# Mutating a nanobody against formate hydrogenlyase

The starting design is a nanobody modelled against a formate hydrogenlyase sequence from Enterobacteriaceae.

Target: MTNIATSLEEKSLLIFNHLNKMDKFWNTYSMELITQITASERMYHHQIQPSEKGRLSISVFSGVNIHIIRSSMFGEVQIQFEVESEALGRIELPPACIDVHGNLDRCIPVQDKTGVFTHYLERLQVVYDTLLALSAEKA

Starting nanobody: QLQLVESGGGLVQAGGSLRLSCTASGSAFQMGWFRQGPGKEREFVASISVRRGRTYYVDSVKGRFTISRDNAKNTLYLQMNSLKSEDTAVYYCAALSFDGGRGSAHWGKGTRVTVSS

The two are predicted to dock like this:
């Protein structure tokens, strides 16, 4: 940064505008996932569940819960993916981020509906692979 | 393909201890232990996340078993204390990897633990 000094009032506005922008990116991302998960419930056996602000909760086969959690207040949107079930234990899936330009993992615009959903499905794949490996037949 | 090699199983008296080891040939984002007792389904025992080192346990082993990982040796451990006959099982090391947009689960061949009374 070549311009060093700003007033406290100007800094407050810059921070506020950054937070609002990042909230909008999170909302776009999360609403798109809600829409596509709801539209594909029968195909993937996943269903949106009630959850608190900054979190998406998804039930898979009524026995596995996936939580998509915004884990940062400032900076880039940091996203944690946590899996919880008696069958699988607890699994911490690879995290993601949405940068200041609105790109999920630097390469998927949050407005790219197919890209955002595919990003989620890649993580769901791990859950399905683990469930299959726990069947009576060994992998 | 990620390979997992378990060791450390054996015969132990109730109240005794064993330490299981599992060496991985590649990277994983989550590792854990499952067990399968005689005539039972494979069940979750404990897991650890590689990035943050967070641990999770099934209630029946909480306080008795400790999962840990040595990053330098790429080795997962399960310290099993205060063993009970109900802990008798084949213990499997598991690892989850994420490569090229695909997740996969990998399993070791298992190591047998027998707890005698």

Every structure and outcome here is computed, and none is measured. Residues are numbered sequentially along each chain, without an antibody numbering scheme.

The nanobody sits across a target strand and a neighboring helix. Its Gln30 and Ser47 hydrogen-bond to the backbone of the strand, which includes Arg90, Ile91 and Glu92, while its Arg52 and Arg54 pair with target glutamates. Along the helix, binder Phe29, Leu96 and Phe98 meet target Val126, and binder Phe34, Arg42 and Trp107 gather around target Leu134.

Each step mutates the parent, meaning the best design so far.

## Step 1: Phe29→Ile

With Phe29→Ile, the binder is predicted to hold the target far less firmly. The parent's ring rests against target Glu92, Leu93, Pro94 and Val126, whereas the variant has no reliable placement. The smaller, branched isoleucine probably cannot span strand and helix. Phe29 stays.

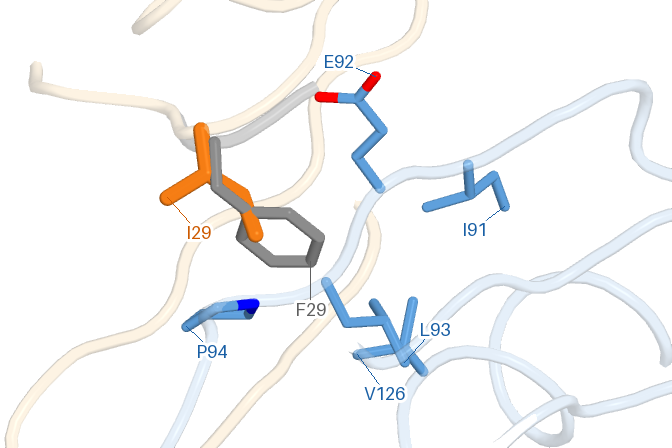
Phe29→Ile near target Glu92, Pro94 and Val126, with the old side chain gray, the new one orange and target residues blue. Dashes in these pictures mark polar contacts in a single prediction; the text counts only contacts that most of the models share.

## Step 2: Leu96→Pro

After Leu96→Pro, the binder is expected to bind much more loosely. Leucine touches target Ile91 and Val126, and no convincing complex emerges with proline, which may both shorten that hydrophobic reach and distort the binder's backbone. Leu96 stays.

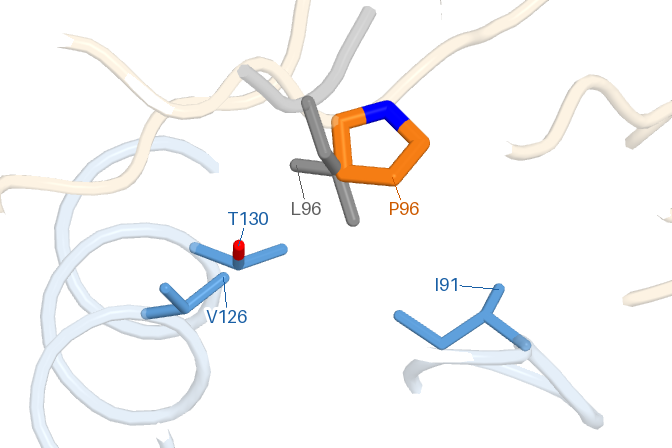
Leu96→Pro beside target Ile91, Val126 and Thr130.

## Step 3: Tyr56→Glu

In the modelled complex, Tyr56→Glu is an affinity-reducing change. Tyrosine lies against target Arg90; glutamate keeps that contact and adds a salt bridge. The charge pair may not repay the cost of stripping water from glutamate, and the mutation is dropped.

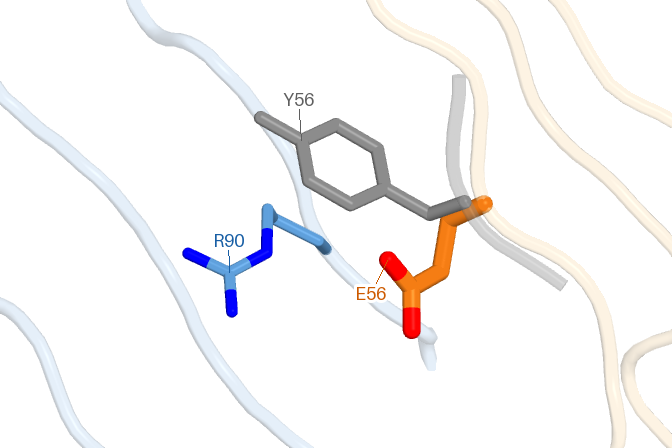
Tyr56→Glu beside target Arg90.

## Step 4: Phe98→Tyr + Gly103→Pro

With Phe98→Tyr + Gly103→Pro, the predicted hold is far weaker. In the parent, Phe98 contacts target Pro94, Glu122, Arg123 and Val126, while Gly103 skims the helix. The variant's position is uncertain. Either a buried hydroxyl or a stiffened loop could be responsible, and neither mutation is kept.

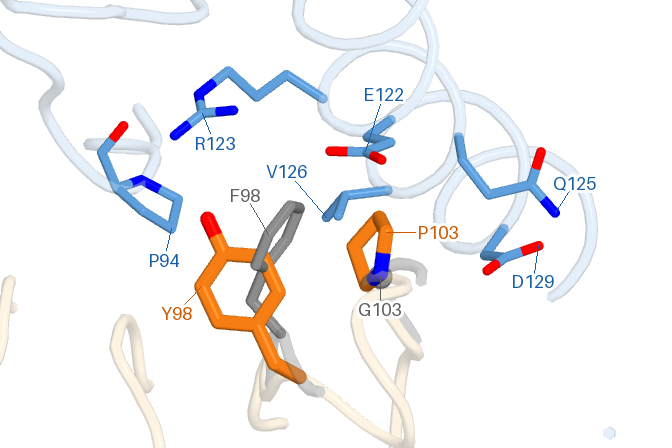
Phe98→Tyr + Gly103→Pro overlaid on the parent's pose, near target Pro94, Glu122 and Val126.

## Step 5: Gln30→Leu

After Gln30→Leu, binding is expected to be much looser. Glutamine hydrogen-bonds to the backbone of target Arg90 and Glu92 and leans on Ile91. Leucine's side chain cannot make such bonds, which may explain why the variant finds no dependable fit. Gln30 stays.

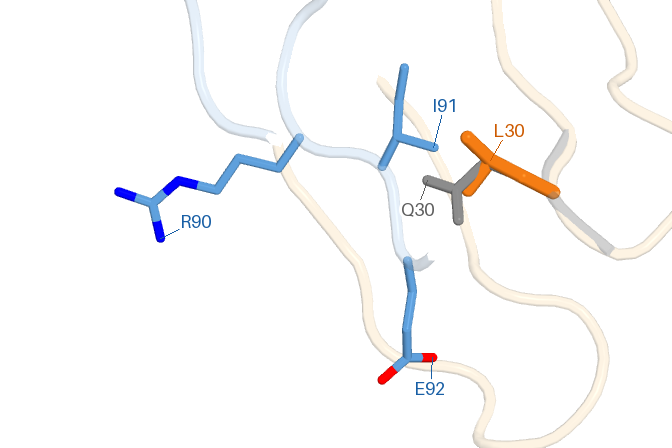
Gln30→Leu overlaid on the parent's pose, along target Arg90, Ile91 and Glu92.

## Step 6: Tyr56→Thr + Phe98→Met

Tyr56→Thr + Phe98→Met is computed to be an affinity-enhancing change. Threonine keeps the contact with target Arg90 and adds Gly89. Methionine retains target Pro94 and Arg123 but gives up Glu122 and Val126, and binder Arg54 now lies near the similarly charged target Arg90. These mixed changes do not clearly explain the gain, and neither mutation can be credited alone. Both enter the parent.

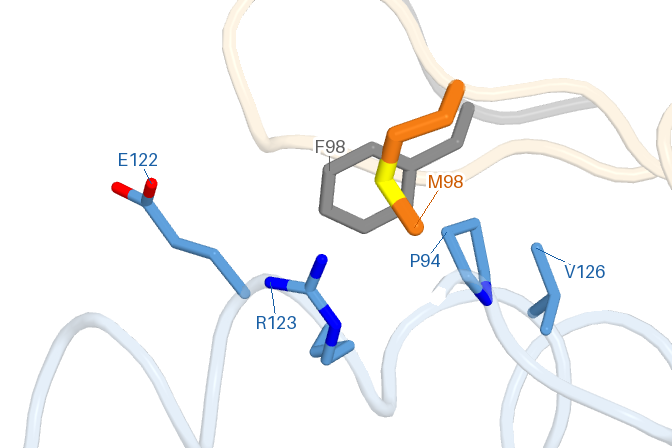
Phe98→Met among target Pro94, Glu122, Arg123 and Val126.

## Step 7: Arg52→Gly

With Arg52→Gly, the modelled binder holds the target far less firmly. Arginine forms salt bridges with target Glu82 and Glu92, and the glycine variant cannot be placed with confidence. Having no polar side chain here, or a floppier loop, may be the cause. The parent is unchanged.

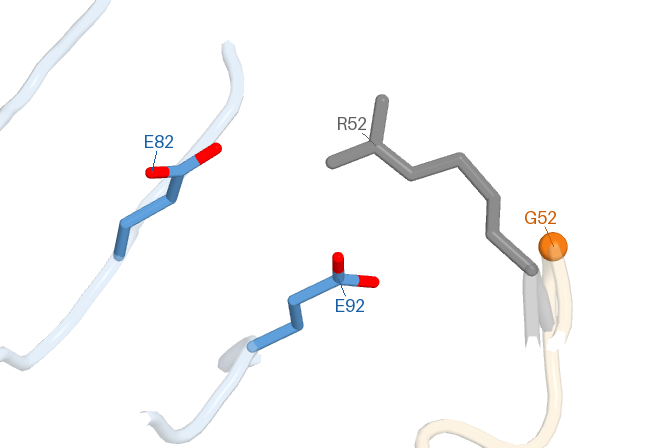
Arg52→Gly near target Glu82 and Glu92.

## Step 8: Arg52→Ser + Ala105→Val

After Arg52→Ser + Ala105→Val, the binder is predicted to bind tighter. Serine replaces the salt bridges with a hydrogen bond to target Glu92. Valine trades alanine's backbone hydrogen bond to target Asp129 for packing against it, while binder Met98 loses target Arg123. A small polar residue therefore seems sufficient at position 52, at least alongside valine. Both mutations carry forward, their separate contributions unknown.

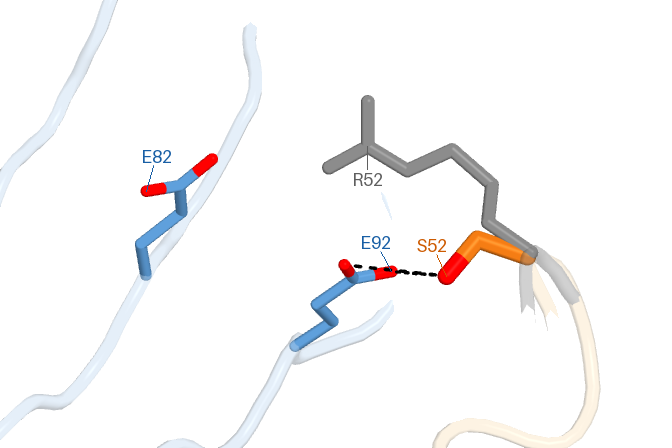
Arg52→Ser near target Glu82 and Glu92.

## Step 9: Ser47→Arg + Leu96→Phe

Ser47→Arg + Leu96→Phe sharply reduces predicted affinity. The parent's serine bonds to the backbone of target Arg90, and its leucine meets target Ile91 and Val126. The variant has no trustworthy arrangement, perhaps because one or both larger side chains crowd the strand. Both are discarded.

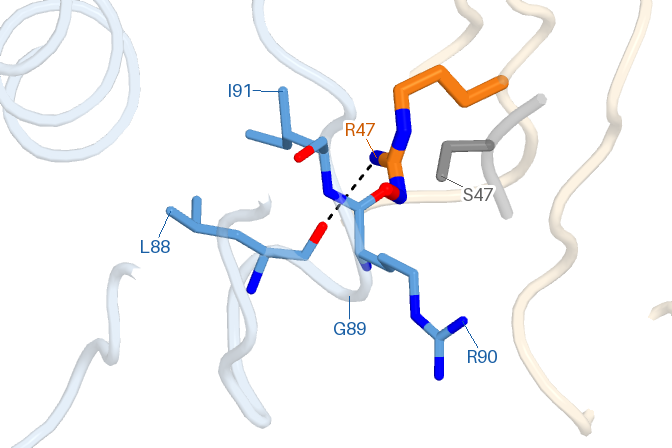
Ser47→Arg beside target Leu88, Gly89, Arg90 and Ile91.

## Step 10: Met98→Trp

With Met98→Trp, the binder is predicted to hold the target more firmly. Methionine by now rests only on target Pro94, whereas tryptophan also reaches Glu122 and Arg123. Its broad ring plausibly covers the proline and the carbon stems of these charged residues, outweighing a lost contact between binder Arg102 and target Gln125. Trp98 joins the parent.

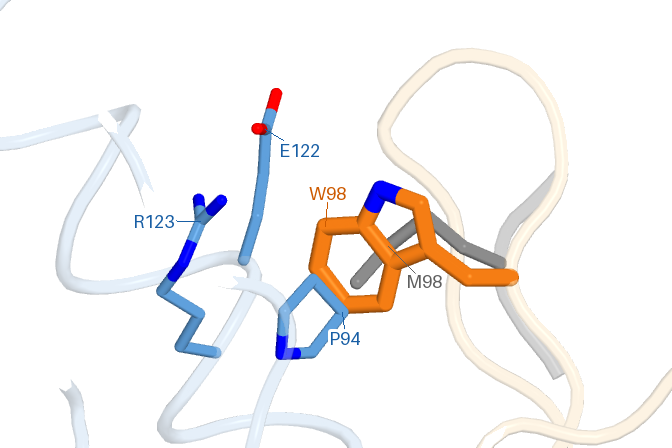
Met98→Trp against target Pro94, Glu122 and Arg123.

## Step 11: Thr56→Glu + Ser104→Arg

After Thr56→Glu + Ser104→Arg, the binder is expected to bind more loosely. Glutamate keeps target Arg90 but loses Gly89. Binder residue 104 only grazes target Val126 in either form, though binder Trp98 gains contact with that valine. Step 3 makes glutamate the suspect, but arginine may contribute. Neither is kept.

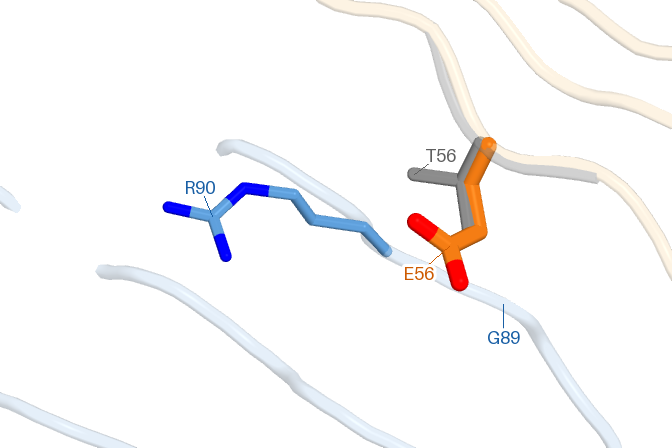
Thr56→Glu beside target Gly89 and Arg90.

## Step 12: Gln30→Asp + Val105→Arg

Gln30→Asp + Val105→Arg is modelled as a strongly affinity-reducing change, leaving no reliable complex. Aspartate is shorter than glutamine and lacks its amide donor for bonding to the target backbone. Arginine adds bulk where valine fits against target Asp129 and Thr130. Either could disrupt the interface, and the parent stands.

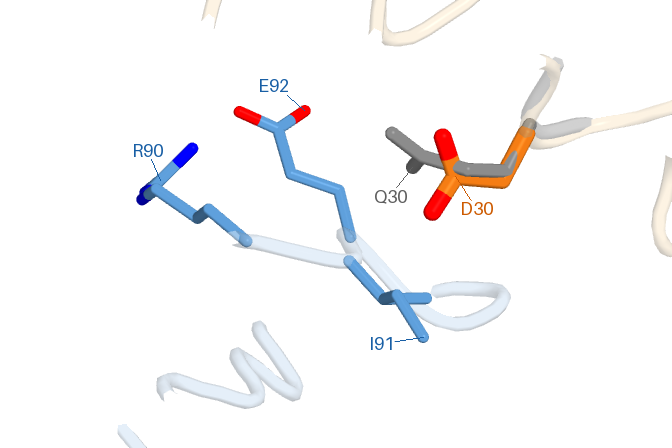
Gln30→Asp overlaid on the parent's pose, along target Arg90, Ile91 and Glu92.

## Step 13: Leu96→Lys + Ser104→Asp

With Leu96→Lys + Ser104→Asp, the expected hold is far weaker, and the binder's placement is unresolved. Lysine puts a charge where leucine meets hydrophobic target Ile91. Aspartate replaces a serine that merely brushes target Val126, on a helix that already carries acidic residues. Charge burial or repulsion could be at work. Both mutations are dropped.

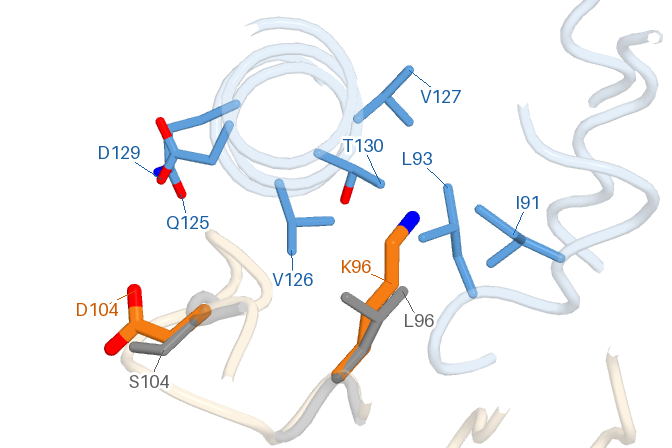
Leu96→Lys + Ser104→Asp overlaid on the parent's pose, near target Ile91, Val126 and Asp129.

## Step 14: Ser49→Met + Gly103→Glu

After Ser49→Met + Gly103→Glu, predicted binding is much looser, with no credible fit. Methionine cannot reproduce serine's hydrogen bond to target Glu92. Glutamate adds size and charge where glycine lightly touches target Gln125, Val126 and Asp129. These possible causes cannot be separated, and the parent is retained.

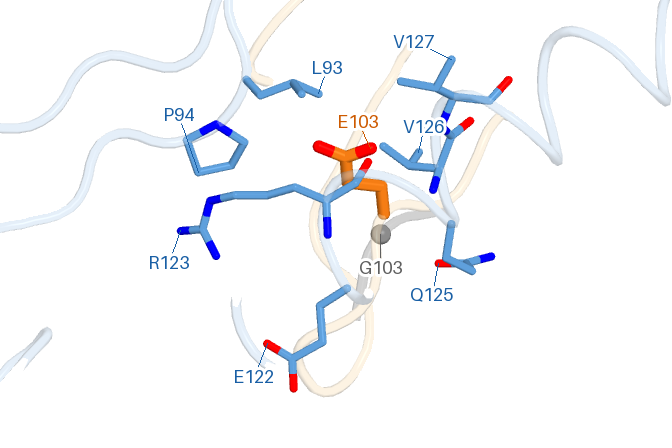
Gly103→Glu overlaid on the parent's pose, near target Glu122, Gln125 and Val126.

## Step 15: Ser47→Trp

In the computed complex, Ser47→Trp is an affinity-reducing change. The hydrogen bond moves from the backbone of target Arg90 to that of Leu88, and the ring lies on Gly89 and Ile91. Binder Leu96 also regains target Val126. The extra contacts apparently do not make up for serine's compact fit to the strand. Ser47 stays.

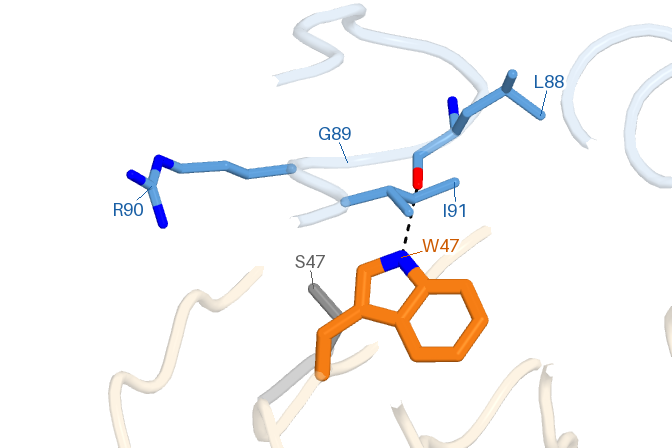
Ser47→Trp beside target Leu88, Gly89, Arg90 and Ile91.

## Step 16: Ser49→Arg + Gly101→Lys

With Ser49→Arg + Gly101→Lys, the binder is predicted to hold the target far less firmly. Arginine exchanges serine's hydrogen bond to target Glu92 for a salt bridge but presses against the positive target Arg90. Lysine contacts target Glu122, which glycine scarcely reaches. Meanwhile, binder Ser52 and Arg54 lose target Glu92 and Arg90, respectively. Repulsion and disturbed neighbors may outweigh the new contacts. Neither mutation is kept.

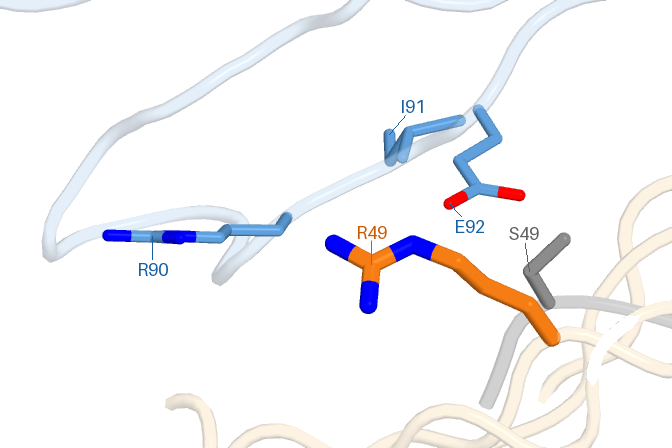
Ser49→Arg beside target Arg90, Ile91 and Glu92.

## The resulting design

The best design comes from step 10 and carries Arg52→Ser + Tyr56→Thr + Phe98→Trp + Ala105→Val. It is predicted to bind far better than the start, with a confidently modelled interface.

Final nanobody: QLQLVESGGGLVQAGGSLRLSCTASGSAFQMGWFRQGPGKEREFVASISVRSGRTTYVDSVKGRFTISRDNAKNTLYLQMNSLKSEDTAVYYCAALSWDGGRGSVHWGKGTRVTVSS

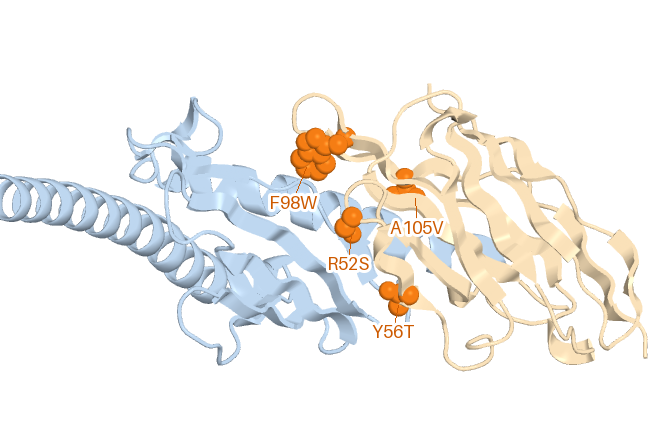
The final complex, with the target pale blue, the binder pale orange and the mutated side chains as orange spheres.

## What this target wants from a binder

Along the target's Arg90–Glu92 strand, the predictions favor neutral hydrogen-bonding side chains: glutamine at binder position 30 and small serines at 47 and 49. Between strand and helix they favor hydrophobic packing from binder Phe29 and Leu96, with a broad ring at 98 over target Pro94. Trp98 is the only gain isolated by a single mutation. Binder Ser52, Thr56 and Val105 also suit the modelled interface, but each arrives as part of a pair. Binder Phe34, Arg42, Phe44, Arg51 and Trp107 make further contacts whose importance is untested.

The predictions argue against bulk at binder position 47, glycine at 52, glutamate at 56 and proline at 96. Paired mutations suggest, less certainly, avoiding long side chains at 49, charge at 96 and replacements for Gly103. Even beside a charged target residue, a new salt bridge is no assurance of better predicted binding.